# Substitutions in a minibinder against a SWIM-type domain protein

The target is a SWIM-type domain-containing protein from rosids.

Target sequence: MSESGSASSLVAETVWKEIESTRTVELWNTVSDDQLWTLHFIFGKNMEGAARIVDQRGVSRISGNPSGRFVFQVTGESPRKKDHYLCFPHHFCACYSFFYDVLNRRQQLSCKHQIAARLAASLGVYVELNVSDEELALLLSKI

Starting binder sequence: NKEEVKEIRKSLKEAYELADEIAPYLSDQLKVIFYQILDRAKSYLDSHPNPPQSVLRAMKRIIEIKLKFFRVEKANN

Predicted starting complex, target first:
């Protein structure tokens, strides 16, 4: 855990782990109002966008066999163009907002697709897609 | 719960003061995000005189952990 030193990142990670833990006990667990407000204060309107994406089942986990490596694929929200973005919640997203707002302008900790992937993983609310390691490598080559 | 809101406002003021003290040592990304989060909490309190308990608990969680973290950082340097 690098600690880019952000207390906000530590709070967010605590909330994600709480959601995961409750999900383990309850197959249909929900995010509490506390947790939602905590994430909202950390991420702002990107949290709203992430919640919409997860509600619409816009997150898939693509797992490679036999390695077990995976990447998330997150469906964009553009009404004109339904792009899919490959996403590693902590490190990378292929979307414009990651490169512009997170890396270039440094105005955001995470883009909404990264948040959606983390939320979906915590809730267990994602479409599981199993592919060969070769298919996963081909998919990743298209970034 | 006027007393609880008063305590949160005091903690928020302290968080702003600590942010100002450590800002030169924060990365640009952390600096922007840290103030944005404090600003969101302040704006909510300024516009909602009787916040629900869930909001108060969320604010308390965020502010207290940030204060604890920065007090430790200040003590270490």
């Amino acid at each position: 855990m690098s600690e880019s030193g952000s207390a906000s990142s530590l709070v967010a990670e605590t909330v994600w782990k709480e959601i995961e833990s409750t999900r383990t006990v309850e197959l249909w667990n929900t995010v509490s109002d506390d947790q939602l407000w905590t994430l909202h204060f950390i991420f702002g309107k990107n949290m709203e966008g992430a919640a919409r994406i997860v509600d619409q089942r816009g997150v898939s986990r693509i797992s490679g066999n036999p390695s077990g490596r995976f990447v998330f694929q997150v469906t964009g929200e553009s009404p004109r163009k339904k792009d899919h973005y490959l996403c590693f919640p902590h490190h990378f997203c292929a979307c414009y907002s990651f490169f512009y707002d997170v890396l270039n302008r440094r105005q955001q900790l995470s883009c909404k697709h990264q948040i959606a992937a983390r939320l979906a993983a915590s809730l267990g609310v994602y479409v599981e897609l199993n592919v060969s390691d070769e298919e996963l490598a081909l998919l990743l080559s298209k970034i | 719960n006027k007393e609880e809101v008063k305590e949160i406002r005091k903690s928020l003021k302290e968080a702003y003061e600590l942010a100002d003290e450590i800002a030169p040592y924060l990365s640009d990304q952390l600096k922007v995000i840290f103030y944005q989060i404090l600003d969101r909490a302040k704006s909510y309190l300024d516009s909602h005189p009787n916040p629900p308990q869930s909001v108060l608990r969320a604010m308390k969680r965020i502010i207290e952990i940030k204060l604890k973290f920065f007090r430790v950082e200040k003590a270490n340097n």

Every structure and binding outcome here is a computer prediction, not a measurement.

## Helix 2 and the target's loops

How does Leu30Asp in the binder compare with the starting design? It is predicted to outperform it by a wide margin. Leucine only grazes the target's Ser4 and Gly5, whereas aspartate forms a salt bridge with the target's Arg106. Trading an underused hydrophobic side chain for a charge partner plausibly explains the gain. This variant becomes the current lead.

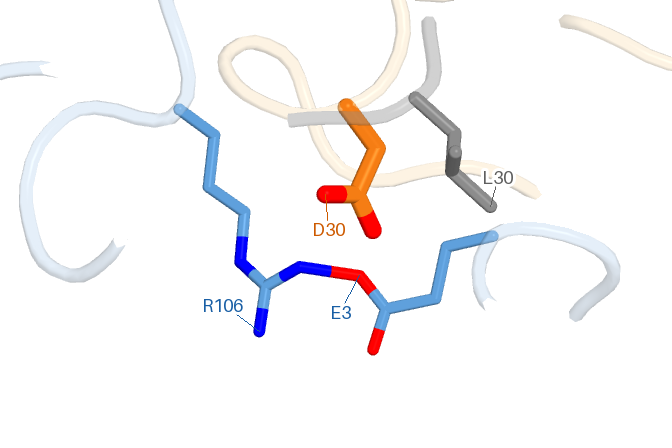
Leu30Asp beside target Glu3 and Arg106, with the old binder laid onto the new pose, the old side chain gray, the new one orange and target residues blue. These views use one predicted model apiece and draw its polar contacts as dashes; the description keeps to bonds found in a majority of the models.

Could Gln36Thr give the binder a tighter hold? No, the modelled hold is looser. Glutamine hydrogen-bonds to the backbone of target Gln107, while threonine, probably too short to reach, makes no lasting contact. Gln36 stays.

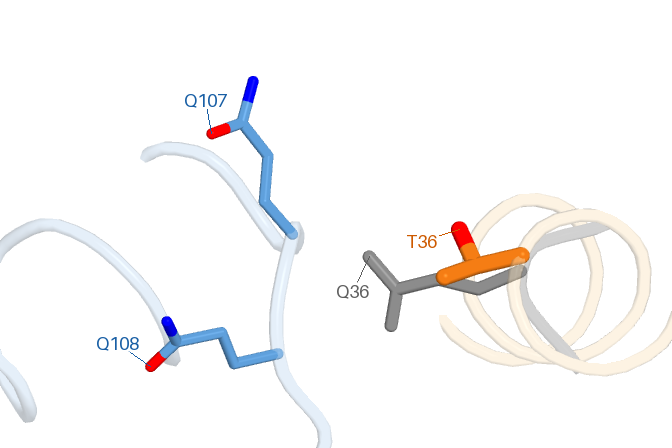
Gln36Thr beside target Gln107 and Gln108.

Is binding preserved, improved or reduced by Asp30Gln? Predicted binding is reduced. The salt bridge to target Arg106 disappears, and neutral glutamine finds no stable partner. This suggests that polarity alone is not enough here, and the current lead keeps its aspartate.

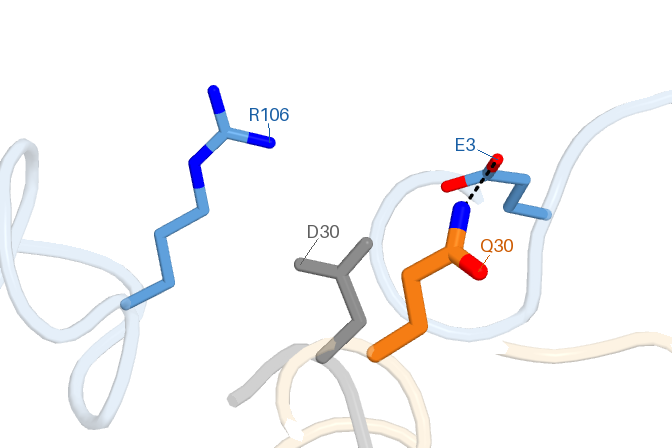
Asp30Gln beside target Glu3 and Arg106.

How does Arg40Thr alter the interaction? In the model, it is greatly diminished. Arginine hydrogen-bonds to the backbone of target Phe41 and Ile42 and lies against Phe41 and Gly44. Threonine keeps only the packing with Phe41. A target helix ends here, and such ends typically leave carbonyls open to a donor, so the lost bonds are the likely cost.

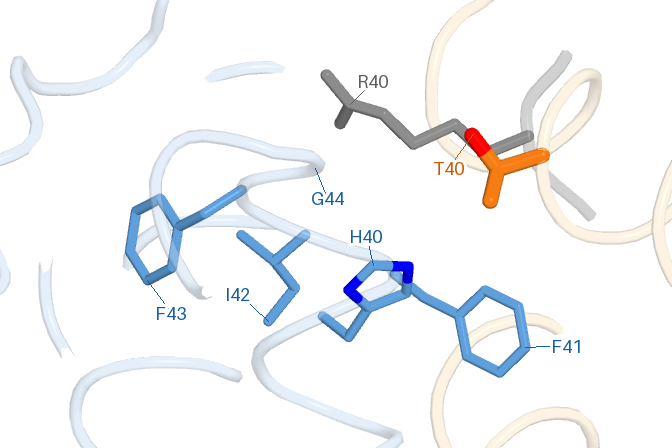
Arg40Thr with the target stretch from His40 to Gly44.

## Helices 2 and 3 across the target's surface

Does Ser54Lys, on helix 3, strengthen the binder's hold? No, predicted binding stays roughly where it was. Serine touches target Asp33 and Asp34. Lysine rests against Asp33 and Trp37 and forms a salt bridge with Asp33, while binder Lys66 gains contact with target Val11. The new charge pair may only just repay the cost of displacing water. Ser54 remains.

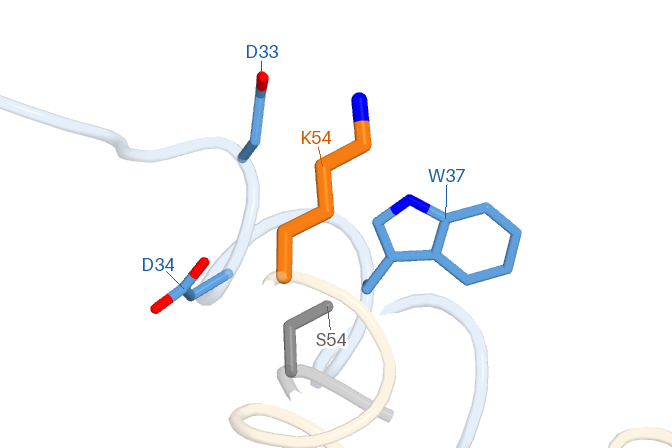
Ser54Lys beside target Asp33, Asp34 and Trp37.

Before Ile33Ala goes on an order sheet, does it hurt binding? Yes, binding is expected to suffer. This helix 2 isoleucine nestles against the target loop from Arg106 to Leu109, whereas alanine merely brushes target Ser4 and Arg106. A lone methyl group seems too small to cover that surface.

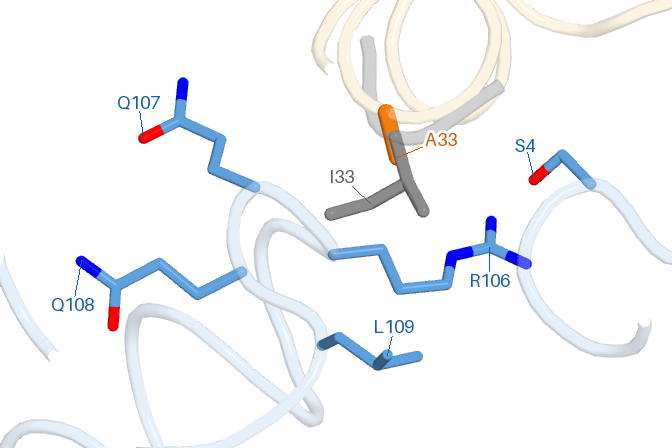
Ile33Ala with target Ser4 and the loop from Arg106 to Leu109.

How does Tyr44Ile, farther along helix 2, fare against the current lead? It is predicted to underperform. Both side chains meet target Trp37 and Phe41. Elsewhere, binder Val55 loses contact with target Phe41, and binder Lys66 gains a hydrogen bond to the backbone of target Ser4. A flat ring may fit the aromatic pair better and help seat its neighbors.

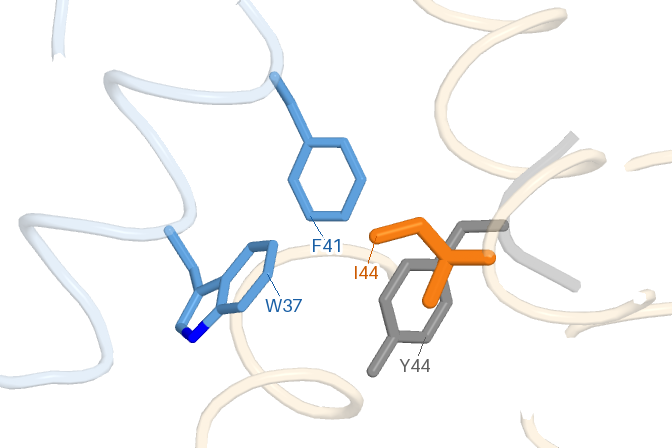
Tyr44Ile beside target Trp37 and Phe41.

Could Val55Tyr, on helix 3, tighten the hold? No, the computed hold is far looser. Tyrosine meets the same target residues as valine, Trp37 and Phe41, and binder Ala58 even gains contact with target Asp34. The contacts do not explain the drop, though a large ring may crowd a space suited to valine.

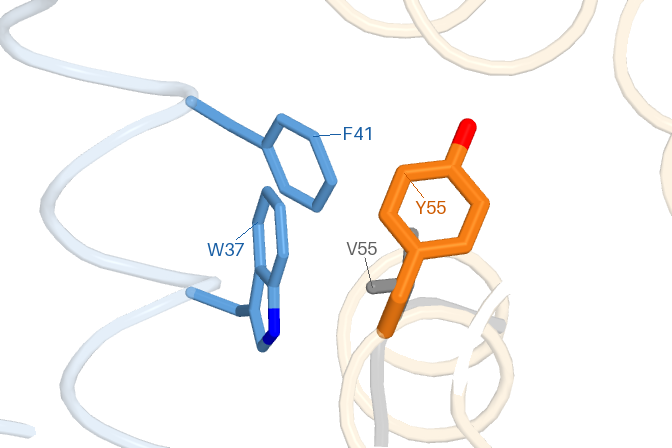
Val55Tyr beside target Trp37 and Phe41.

Does Phe34Ile preserve, improve or reduce binding? It reduces predicted binding. Neither side chain at this helix 2 position keeps a consistent contact with the target, so the interface offers no direct explanation. Isoleucine branches close to the backbone, which might disturb the binder's own packing.

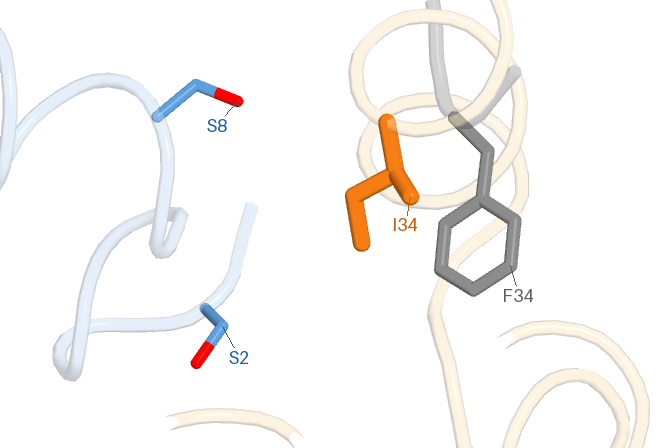
Phe34Ile with target Ser2 and Ser8.

What does Arg40Glu do to the interaction? The modelled interaction is sharply diminished. Arginine bonds to the backbone of target Phe41 and Ile42, but the glutamate variant cannot be placed reliably on the target, so its contacts are unknown. A carboxylate cannot donate those hydrogen bonds and may repel the carbonyl oxygens. Arg40 stays.

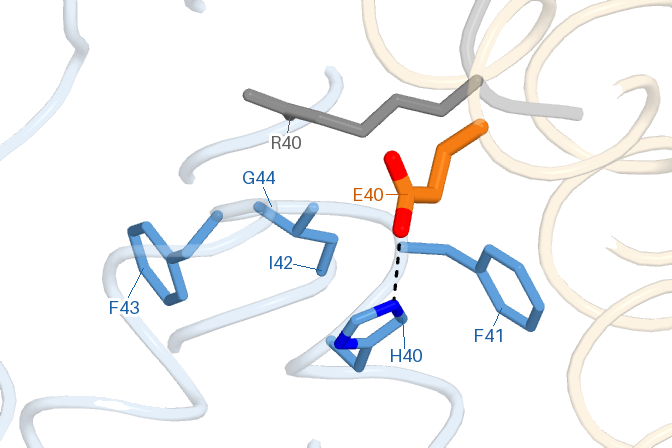
Arg40Glu with the target stretch from His40 to Gly44.

## The target's helices and the Gln107 loop

Does Phe69Val strengthen the binder's grip? Yes, it is predicted to. On helix 3, phenylalanine touches only target Ala7, while valine meets Ala7, Leu10 and Val11. Binder Glu73 also comes to rest on target Ala7. The smaller side chain probably lets the helices settle closer together. Val69 joins Asp30 in the current lead.

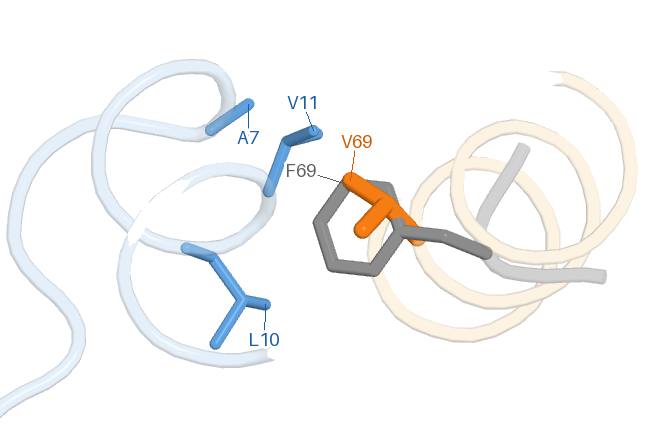
Phe69Val beside target Ala7, Leu10 and Val11, with the old binder laid onto the new pose.

Would ordering Ile62Leu cost any binding? No, the prediction is essentially neutral. Isoleucine on helix 3 sits against target Thr38 and Ile42. Leucine keeps both and adds target Phe41, but binder Ala58 loses its own contact with that ring. Hydrophobic packing appears simply to be redistributed, and Ile62 is retained.

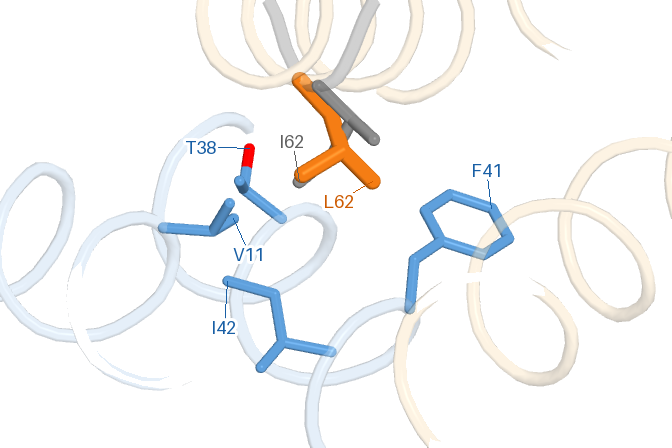
Ile62Leu among target Val11, Thr38, Phe41 and Ile42.

How does Gln36Asn measure up to the current lead? It probably matches it in predicted binding. Asparagine makes no lasting contact, but in this lead glutamine itself only skims target Gln107. There may be less to lose than in the threonine variant, which gives up a hydrogen bond. Gln36 is kept.

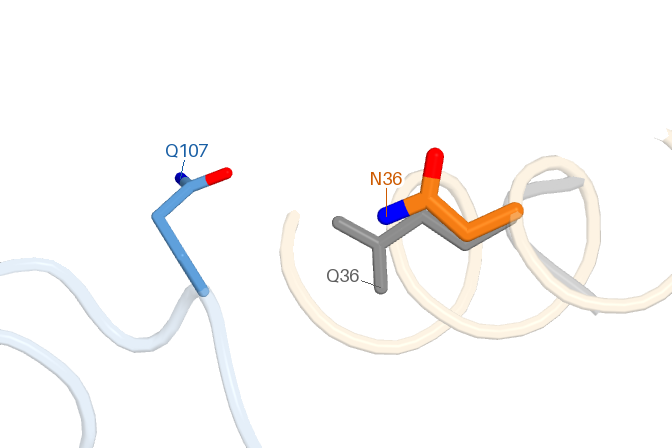
Gln36Asn beside target Gln107.

Could Ala58Gly give a tighter hold? No, the modelled hold stays similar. Alanine on helix 3 tucks against target Trp37, Thr38 and Phe41. Glycine instead hydrogen-bonds through its backbone to Thr38, and binder Ile62 picks up target Phe41. These gains may offset the missing methyl group, and Ala58 stays.

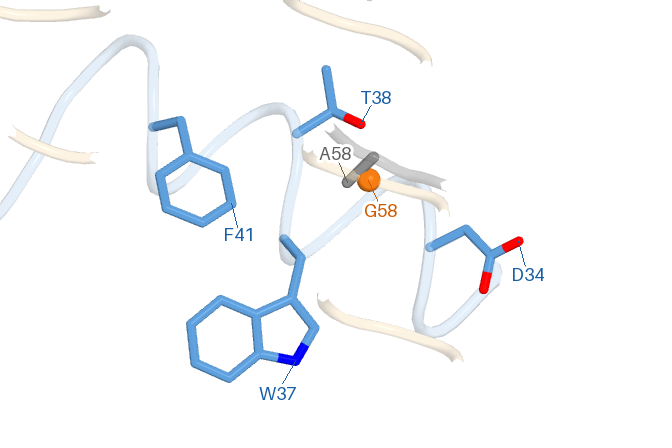
Ala58Gly among target Asp34, Trp37, Thr38 and Phe41.

Is binding preserved, improved or reduced following Ile33Met? It is computed to be reduced. Isoleucine now contacts target Ser8, Gln108 and Leu109, and methionine keeps these and adds Gln107, so the contacts alone do not account for the loss. Taken with the alanine variant, this suggests a preference for isoleucine's compact, less flexible bulk.

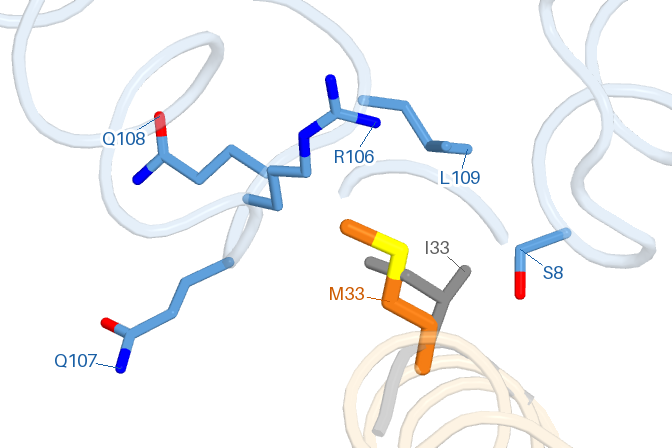
Ile33Met with target Ser8 and the loop from Arg106 to Leu109.

How does Lys66Leu change the interaction? The predicted interaction is enhanced. Both side chains reach from helix 3 to target Val11, and leucine plausibly suits that nonpolar neighbor better than a charged lysine does. The gain comes despite losses elsewhere: binder Asp30 gives up a hydrogen bond to the backbone of target Ala7, binder Phe34 leaves target Val11, and binder Val69 leaves target Leu10. Leu66 is carried into the current lead.

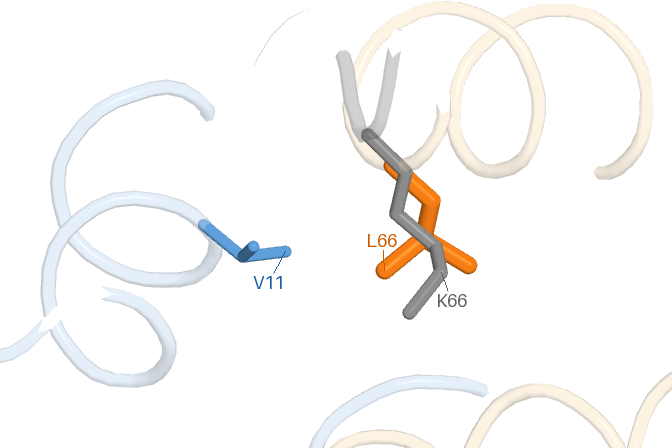
Lys66Leu beside target Val11.

Does Phe34Leu strengthen the hold? No, computed binding hardly moves. In this lead, phenylalanine touches target Ala7 and Ser8, and leucine keeps only Ser8. Meanwhile binder Asp30 regains its bond to target Ala7, and binder Val69 returns to target Leu10. Leucine may suit the helix better than isoleucine, though the two are tested in different leads. Phe34 remains.

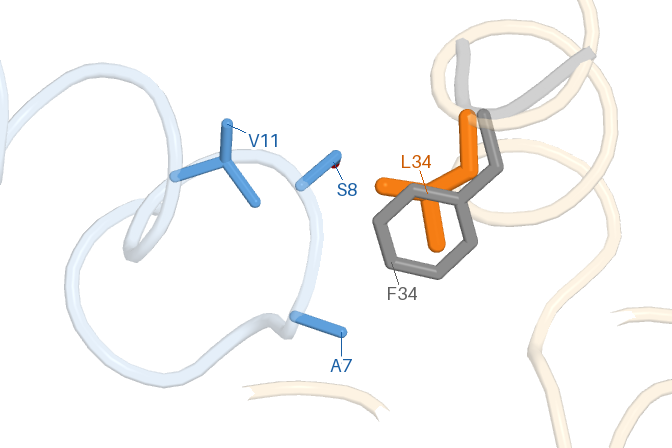
Phe34Leu beside target Ala7, Ser8 and Val11.

## The two ends of the target's Phe41 helix

If Arg40Asn were up for ordering, would it hurt binding? No, it is expected to be essentially neutral. Asparagine loses arginine's contacts with target Ile42 and Gly44 but still touches Phe41 and hydrogen-bonds to its backbone. Binder Ile37 loses target Phe41, while binder Asp30 gains target Ser8. Set beside threonine and glutamate, both tested in an earlier lead, this suggests that donating a bond to the backbone matters more than positive charge. Arg40 is retained.

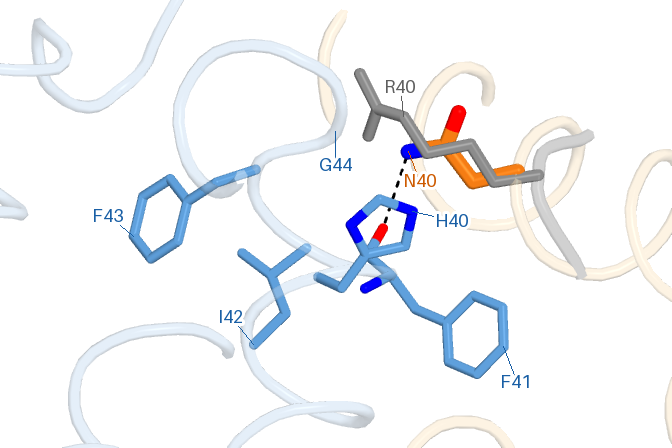
Arg40Asn with the target stretch from His40 to Gly44.

How does Ser54Arg compare with the current lead? The two are predicted to be about level. Serine touches target Asp33, and arginine adds Trp37 without forming a salt bridge. As with lysine, a long positive side chain seems to add little here, so Ser54 stays.

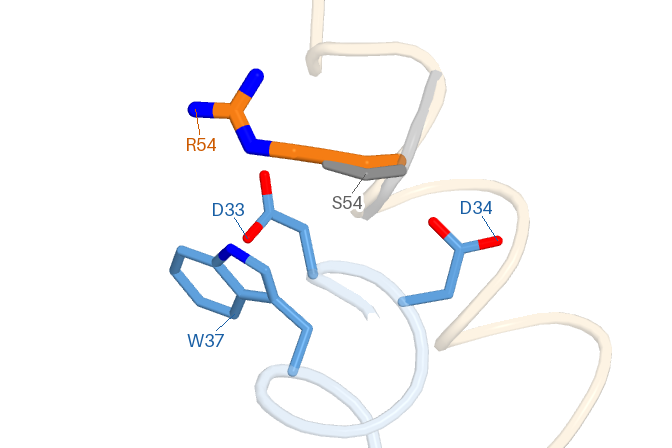
Ser54Arg beside target Asp33, Asp34 and Trp37.

## The whole interface

The best design overall carries Leu30Asp, Lys66Leu and Phe69Val. Its interface is modelled with confidence, and its predicted binding is far better than that of the starting design.

Final binder sequence: NKEEVKEIRKSLKEAYELADEIAPYLSDQDKVIFYQILDRAKSYLDSHPNPPQSVLRAMKRIIEILLKVFRVEKANN

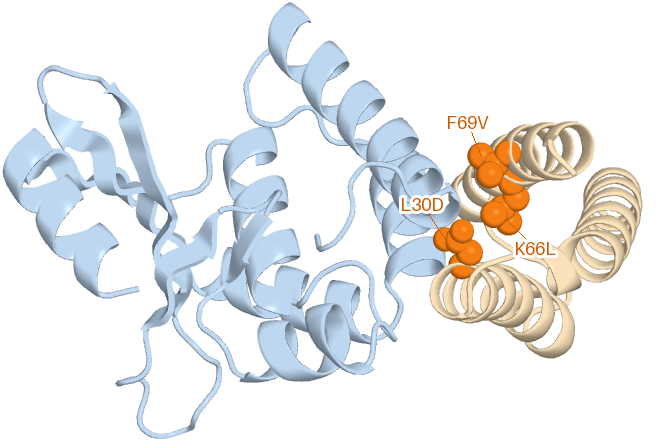
The final complex, with the target pale blue, the binder pale orange and the side chains that differ from the start as orange spheres.

What, then, does this target want from a binder? On helix 2, the predictions favor aspartate at position 30, although its partner shifts from target Arg106 early on to Ala7 and Ser8 in the final complex. They favor isoleucine at 33 against the target loop, glutamine at 36 with asparagine tolerated, and tyrosine at 44 against target Trp37 and Phe41. Position 40 calls for a donor, arginine or asparagine, that reaches the backbone of target Phe41.

On helix 3, they favor modest hydrophobic side chains: valine at 55 and isoleucine or leucine at 62 against the target's Phe41 helix, then leucine at 66 and valine at 69 against target Val11 and Ala7. Positive charge at 54 brings no clear gain, and 58 accepts alanine or glycine.

The predictions argue most strongly against threonine or glutamate at 40, tyrosine at 55 and leucine at 30. They also disfavor glutamine at 30, alanine or methionine at 33, threonine at 36, and isoleucine at 34 or 44. Throughout, they reward a side chain's fit and chemistry more reliably than an added contact.